Designing a minibinder against an acylphosphatase

An arginine stands out on this face of acylphosphatase from Dehalococcoides mccartyi, near the point where a loop carrying a glycine and a tyrosine runs into a helix. A helical minibinder of 68 residues is modelled against that junction. Every structure and binding outcome here comes from computation rather than experiment.

Target sequence: MHCLRAIVKGKVQGVYFRDFTRTQATRLGLCGYAKNLANGAEVEVVAEGDKDALLEFLDLLRSGPPRAEVKDVETSWETATANYSDFRIKH

Starting binder: SAEFRGRVYERTFERLMEKFGGDEAKAEAELDKLDDEVGAEASDDEQFKKVVEKFLKKMGLSSLNIFQ

In silico complex, binder last:
Amino acid sequence: MHCLRAIVKGKVQGVYFRDFTRTQATRLGLCGYAKNLANGAEVEVVAEGDKDALLEFLDLLRSGPPRAEVKDVETSWETATANYSDFRIKH
Amino acid sequence: SAEFRGRVYERTFERLMEKFGGDEAKAEAELDKLDDEVGAEASDDEQFKKVVEKFLKKMGLSSLNIFQ
């Protein structure tokens, strides 16, 4: 089990990025969360699961939903916590 | 499904743009609020549809063709 933390940067708020992210994470069997950051231009994503699923998920984050304009995805691989039972949208 | 939800969000955004006279920032802010409501209440497409229907009604917007 691996943990991916991603900071998705660009036009990523107001474009249903978090629901897009939750839908993809759920399909891939990943748990964690997506959260809008206060600066209006970043979404924090934490996902835990299988490494191959996380790599596919990262590619999906780089694409985003149709009206998103993803300019960068900062990634960090962390120790998995196993603290998530599903994938949620956070405030 | 991601395709279904994407279509619903896009159509809802178009209705919000019409409501706010083309003010993209206002339409995007409301779509963020919908995304929050979806996150709090909806885990599957049936619940998603119900959350969106409630949102549209609250905003005084038609749901015609939204879920096609």
């Amino acid at each position: 089990m691996h943990c991916l933390r991603a900071i998705v940067k660009g036009k990523v708020q107001g474009v249903y990025f978090r629901d897009f992210t939750r839908t993809q994470a759920t399909r891939l069997g990943l748990c964690g969360y997506a959260k809008n950051l206060a600066n209006g231009a970043e979404v924090e994503v934490v996902a835990e699961g299988d490494k191959d699923a996380l790599l596919e998920f990262l590619d999906l984050l780089r694409s985003g939903p149709p009206r998103a304009e993803v300019k960068d995805v900062e990634t960090s691989w962390e120790t998995a916590t196993a603290n998530y039972s599903d994938f949620r949208i956070k405030h | 499904s991601a395709e279904f939800r994407g279509r619903v969000y896009e159509r809802t955004f178009e209705r919000l743009m019409e409501k706010f006279g083309g003010d993209e920032a206002k339409a995007e802010a409301e779509l963020d609020k919908l995304d929050d409501e979806v996150g709090a209440e909806a885990s599957d497409d049936e619940q998603f549809k119900k959350v969106v229907e409630k949102f549209l009604k609250k905003m005084g917007l038609s749901s015609l063709n939204i879920f096609q």

The arginine is target Arg18, and the loop includes Gly14, Val15 and Tyr16. The binder's second helix runs across them, from target Lys11 to Arg22, while its first helix meets Tyr16, Asp19 and Arg67. Each candidate is made from the baseline, the best design so far, and compared with it.

The first candidate changes binder Asp32 to Asn, in the second helix, and is predicted to bind worse. The aspartate forms a salt bridge with target Arg18 and hydrogen bonds with Asn36 and the backbone of Gly14. Asparagine has nearly the same shape, which suggests that charge matters, though the variant cannot be placed reliably enough to tell. Asp32 stays.

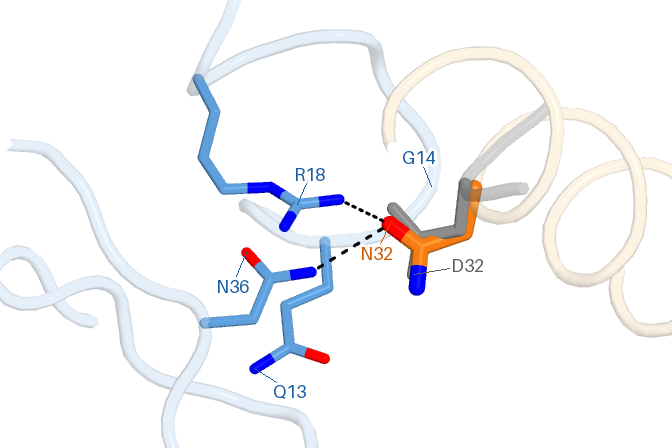
Binder Asp32 to Asn, with the old side chain gray, the new one orange, and target Gln13, Gly14, Arg18 and Asn36 blue. In every panel, a dashed line is a polar contact in that particular model; only those that persist from model to model count as bonds in the text.

Next door, changing Leu31 to Ile gives higher predicted affinity. Leucine only grazes target Gly14, Tyr16 and Arg67, whereas isoleucine rests against Gly14, Val15 and Tyr16. Moving the branch closer to the backbone probably fits the same hydrophobic bulk more snugly to this loop. Ile31 enters the baseline.

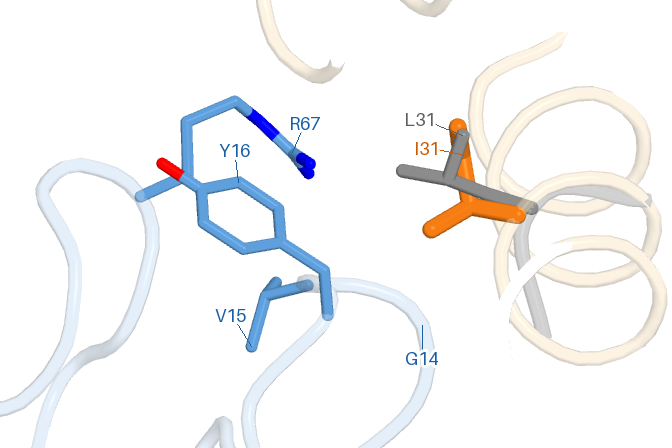
Binder Leu31 to Ile beside target Gly14, Val15, Tyr16 and Arg67.

With Glu28 to Leu, earlier in the second helix, the binder is predicted to bind much worse. The glutamate lies against target Gly14 and pairs with the positive charges of Lys11 and Arg67. No dependable pose emerges for the variant, but leucine cannot form salt bridges, a likely cause of the drop. The edit is discarded.

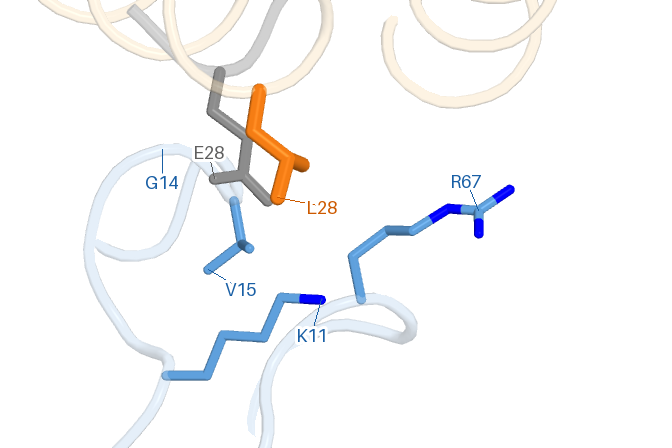
Binder Glu28 to Leu among target Lys11, Gly14, Val15 and Arg67.

Changing Asp36 to Met, further along that helix, leaves predicted affinity far lower. Aspartate makes a salt bridge to target Arg18 and both touches and hydrogen bonds to His91. The variant's placement is uncertain, and an uncharged, greasy methionine seems a poor partner for this polar spot. The baseline keeps Asp36.

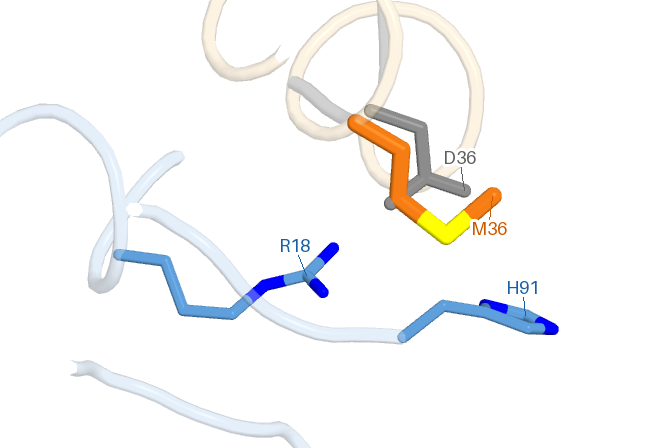
Binder Asp36 to Met with target Arg18 and His91.

A candidate combining Gly6 to Tyr, in the first helix, with Asp36 to Thr is predicted to bind much worse. Gly6 just brushes target Tyr16, so a large ring might crowd it, while threonine removes a charge facing Arg18. With no trustworthy pose and neither edit tried alone, the blame cannot be divided. Neither is kept.

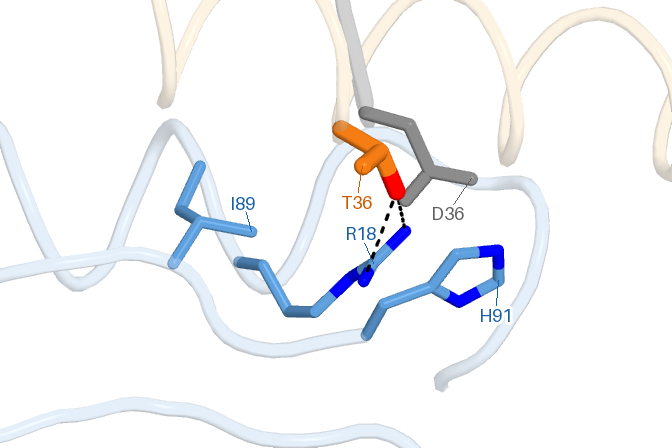
Binder Asp36 to Thr near target Arg18, Ile89 and His91.

For Asp36 to Leu alone, predicted affinity is far lower. Leucine branches much as aspartate does, but offers no charge to target Arg18 and no hydrogen bond to His91. The complex is not confidently modelled, so it remains an inference that shape is insufficient here. The baseline stands.

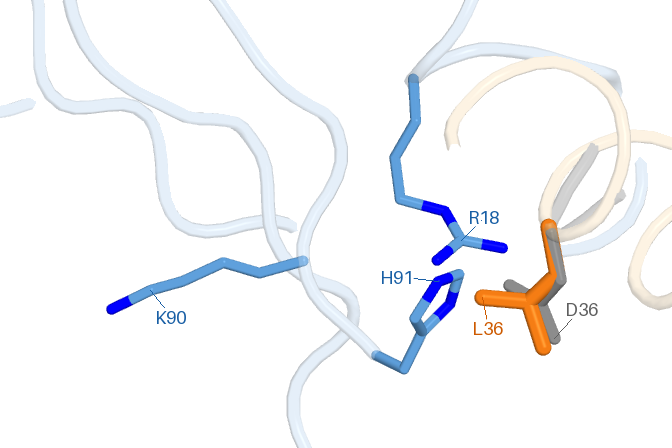
Binder Asp36 to Leu, overlaid on the earlier pose, with target Arg18, Lys90 and His91.

The edit Asp36 to His is also predicted to bind much worse and is set aside. Histidine can hydrogen bond, but it is bulkier than aspartate and has no negative charge for target Arg18. Its position is unresolved, yet the result suggests that simply being polar is not enough.

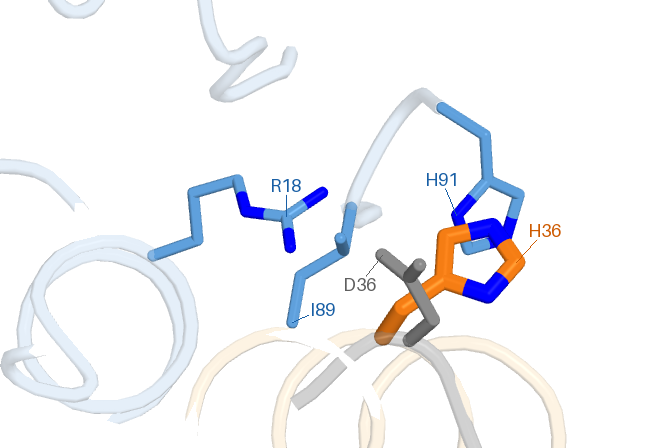
Binder Asp36 to His, laid onto the earlier pose, with target Arg18, Ile89 and His91.

Changing Glu28 to Trp makes predicted affinity far lower, and the glutamate remains. The ring offers plenty of surface but no counter-charge for target Lys11 and Arg67, and the binder finds no convincing placement. As with leucine, hydrophobic bulk appears unable to replace the acid.

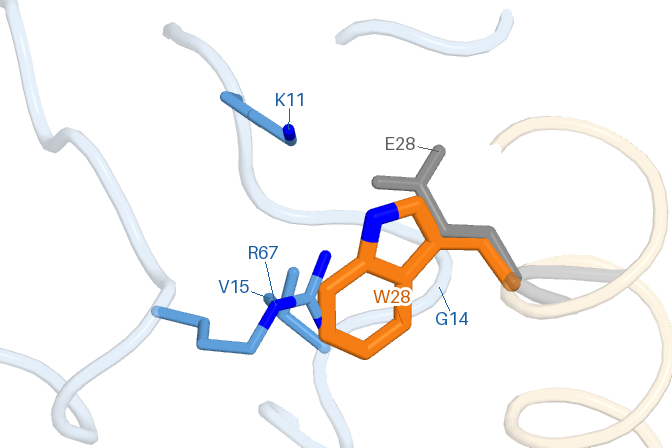
Binder Glu28 to Trp, overlaid on the earlier pose, with target Lys11, Gly14, Val15 and Arg67.

In the first helix, Arg5 to Val leaves predicted affinity about the same. Arginine forms a salt bridge with target Asp19 but sits near the like charge of Arg22, while valine scarcely reaches Asp19 and Thr23. Elsewhere, binder Tyr9 gains a hydrogen bond to Asp19, binder Asp35 loses its packing against Tyr16, and the backbone of binder Val38 loses its hydrogen bond to Arg22. Gains and losses plausibly cancel, and the baseline is unchanged.

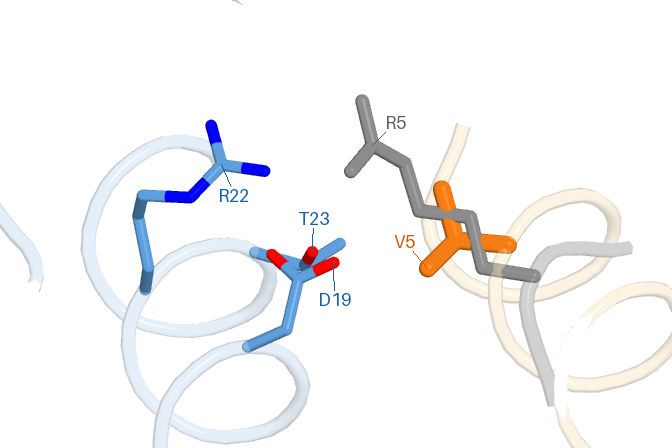
Binder Arg5 to Val facing target Asp19, Arg22 and Thr23.

Together, Tyr9 to Gln in the first helix and Asp35 to Leu in the second give a candidate predicted to bind much worse. The tyrosine lies against target Tyr16 and Asp19. The aspartate touches Tyr16, pairs with Arg18 and hydrogen bonds to the backbone of Asp19. Losing either the ring or the acid could be responsible, and there is no reliable pose to consult. Both edits are dropped.

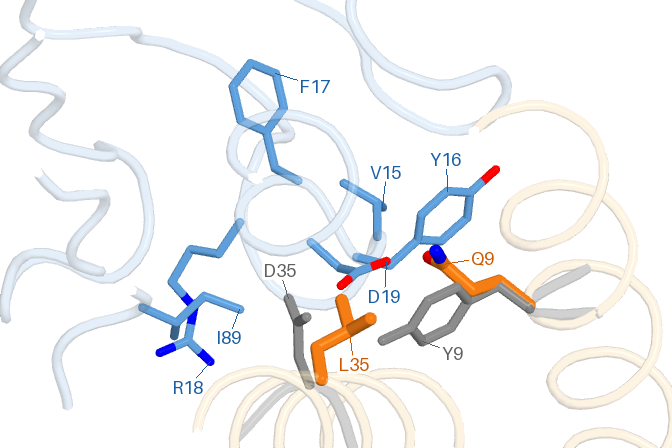
Binder Asp35 to Leu and Tyr9 to Gln, laid onto the earlier pose, with target Val15 through Asp19 and Ile89.

Predicted affinity is far lower for Asp32 to Met. In this baseline the aspartate hydrogen bonds to the backbone of target Gly14, and its own backbone bonds to Arg18. The variant's geometry is uncertain, but taken with the asparagine result, it suggests that a small carboxylate suits this edge of the loop. Asp32 is retained.

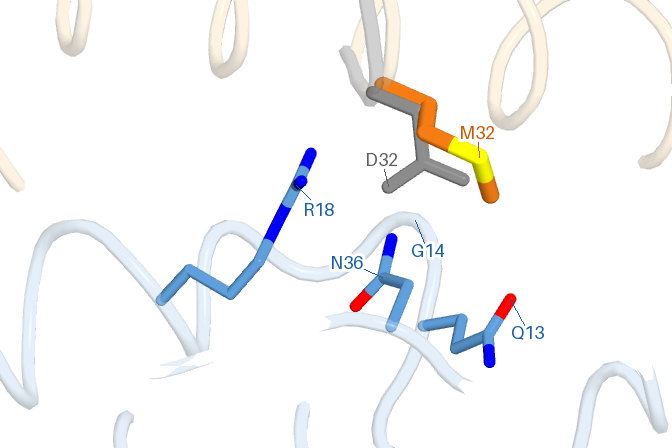
Binder Asp32 to Met beside target Gln13, Gly14, Arg18 and Asn36.

Lengthening Asp35 to Glu yields a candidate predicted to bind much better. Aspartate hydrogen bonds to the backbone of target Asp19 but lies close to that residue's negative charge. Glutamate keeps the Arg18 salt bridge and the packing against Tyr16 and Arg18, and now bonds to the backbone of Phe17, Arg18 and Asp19. The close approach of like charges disappears, and binder Tyr9 gains a hydrogen bond to Asp19. The first turn of a helix exposes backbone NH groups that welcome an anion, and the extra methylene probably lets the carboxylate settle among them. Glu35 is carried forward.

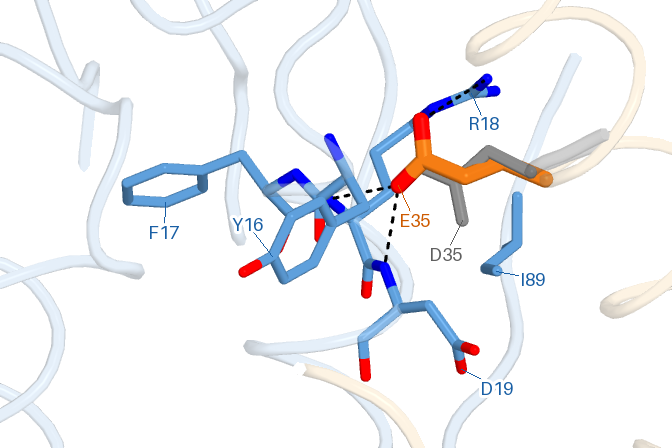
Binder Asp35 to Glu with target Tyr16, Phe17, Arg18, Asp19 and Ile89.

Pairing Ile31 to Asn with Asp36 to Ser sends predicted affinity far lower. Asparagine still touches target Gly14 and adds a hydrogen bond to its backbone, but leaves Tyr16, which also loses contact with binder Glu10. Serine hydrogen bonds to target Arg18 in place of the salt bridge and no longer reaches His91. Either set of losses could matter, and neither edit is adopted.

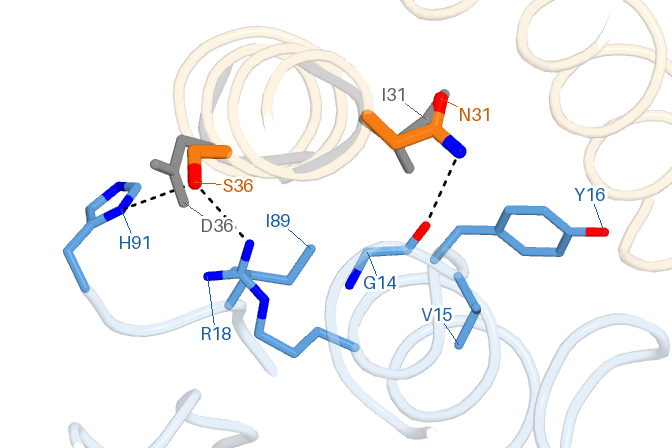
Binder Ile31 to Asn and Asp36 to Ser with target Gly14, Tyr16, Arg18 and His91.

The candidate carrying Asp36 to Thr and Ala42 to Ile, the latter in the loop after the second helix, is predicted to bind much worse. Threonine hydrogen bonds to target Arg18 and touches His91, but lacks the salt bridge and the hydrogen bond to His91. The backbone bond from binder position 42 to target Arg22 also goes. New packing of binder Glu35 against Asp19 evidently does not compensate. The individual costs are unknown, and the baseline holds.

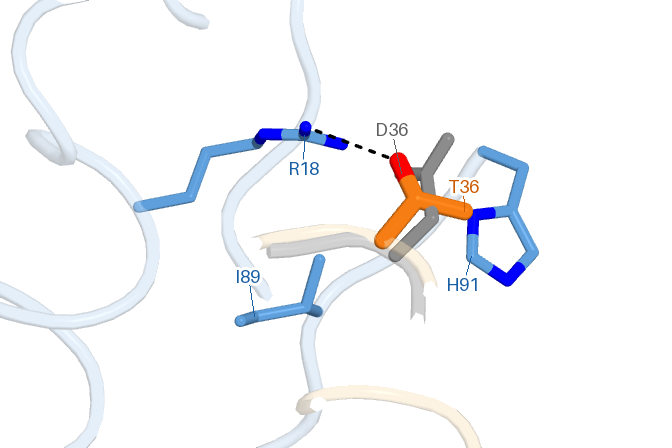
Binder Asp36 to Thr alongside target Arg18, Ile89 and His91.

With Glu35 to Phe and, in the third helix, Phe48 to His, predicted affinity is far lower. A phenyl ring cannot reproduce glutamate's bonds to the target backbone or its pairing with Arg18. Binder Phe48 hardly meets target Asp19, though it may support the binder's own fold. The pose is too uncertain to separate these explanations, and both edits are left behind.

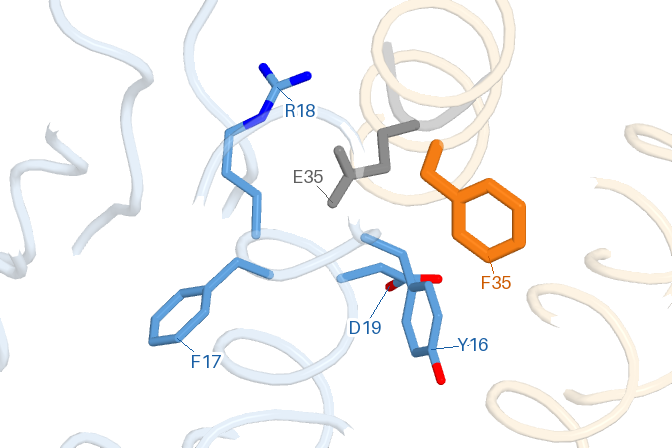
Binder Glu35 to Phe, overlaid on the earlier pose, with target Tyr16, Phe17, Arg18 and Asp19.

Changing Glu10 to Gly in the first helix while returning Glu35 to Asp gives a design predicted to bind much worse. Glycine gives up a salt bridge to target Arg67, along with packing and hydrogen bonding to Tyr16. The shorter acid loses the Phe17 backbone and again approaches the charge of Asp19, whose hydrogen bond with binder Tyr9 disappears. Binder Ile31 does gain contact with target Val15. The earlier comparison at position 35 suggests that the reversal is costly, but the glycine's share is unknown. Both glutamates stay.

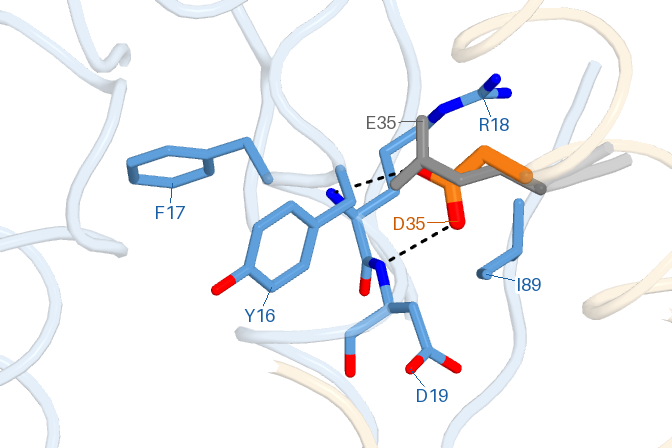
Binder Glu35 to Asp near target Tyr16, Phe17, Arg18, Asp19 and Ile89.

Predicted affinity is higher when Arg5 to Ile is combined with Leu64 to Lys, in a loop near the binder's end. Isoleucine only skims target Asp19 and Thr23, giving up the Asp19 salt bridge but removing a positive charge near Arg22. Neither residue at position 64 makes lasting contact with the target. Since valine made similar contacts at position 5 without a gain, the contacts do not explain this result, and neither edit can take the credit alone. Both join the baseline.

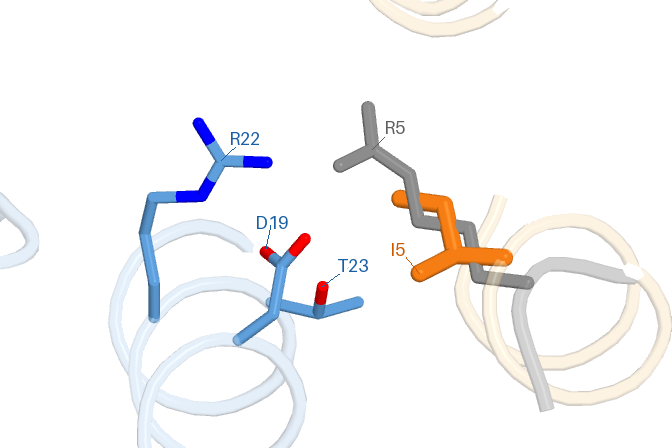
Binder Arg5 to Ile opposite target Asp19, Arg22 and Thr23.

A candidate with Tyr9 to Met and Val38 to Arg, late in the second helix, is predicted to bind much worse. Methionine lacks the ring that lies against target Tyr16 and Asp19, and the hydroxyl that can bond to Asp19. Valine lightly touches target Asp19 and Arg22, so an arginine there may be repelled by Arg22. Without a secure pose these remain possibilities, and neither edit is kept.

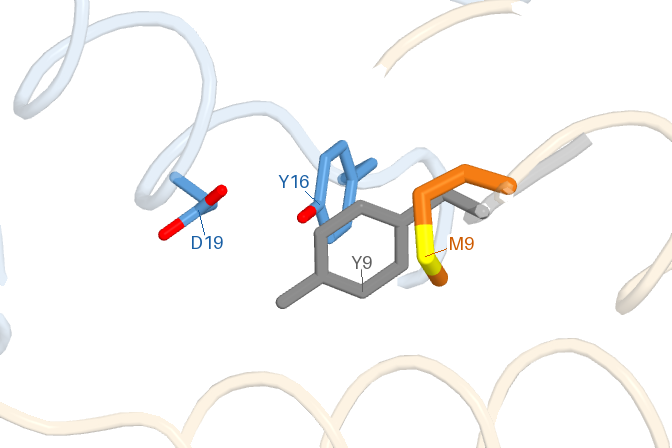
Binder Tyr9 to Met, laid onto the earlier pose, with target Tyr16 and Asp19.

The best design overall carries Arg5 to Ile, Leu31 to Ile, Asp35 to Glu and Leu64 to Lys. It is predicted to bind much better than the starting binder, and its interface is modelled with confidence.

Final binder: SAEFIGRVYERTFERLMEKFGGDEAKAEAEIDKLEDEVGAEASDDEQFKKVVEKFLKKMGLSSKNIFQ

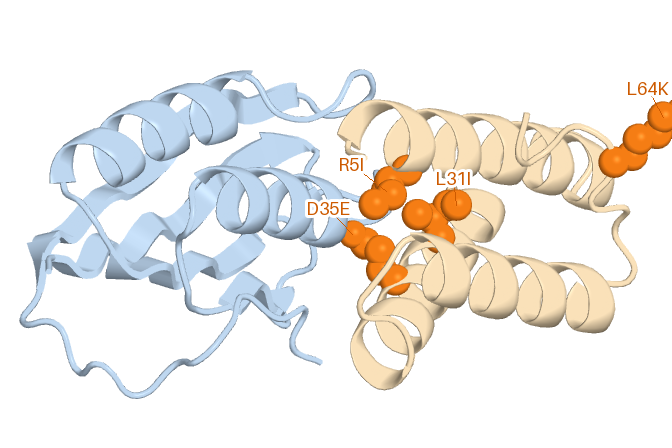
The final complex, with the target pale blue, the binder pale orange and the side chains that differ from the start as orange spheres.

The predictions favor an acidic face on the binder's second helix. Position 35 does best with glutamate, which reaches the target backbone at Phe17, Arg18 and Asp19 while pairing with Arg18. Position 36 favors aspartate for target Arg18 and His91, position 32 aspartate for Gly14 and Asn36, and position 28 glutamate beside Lys11. Among these acids, position 31 favors the hydrophobic, beta-branched isoleucine against target Gly14 and Tyr16.

On the binder's first helix, aromatic Tyr9 and acidic Glu10 meet target Tyr16 and reach Asp19 and Arg67 respectively. They look worth keeping, although each was changed only alongside another edit. Binder Ala2, Phe13, Glu24 and the backbone of Ala42 complete the modelled interface, with their individual importance untested. The predictions argue most clearly against replacing the acids at positions 28, 32 and 36 with hydrophobic residues, relying on neutral polar substitutes at 32 or 36, and shortening the acid at 35.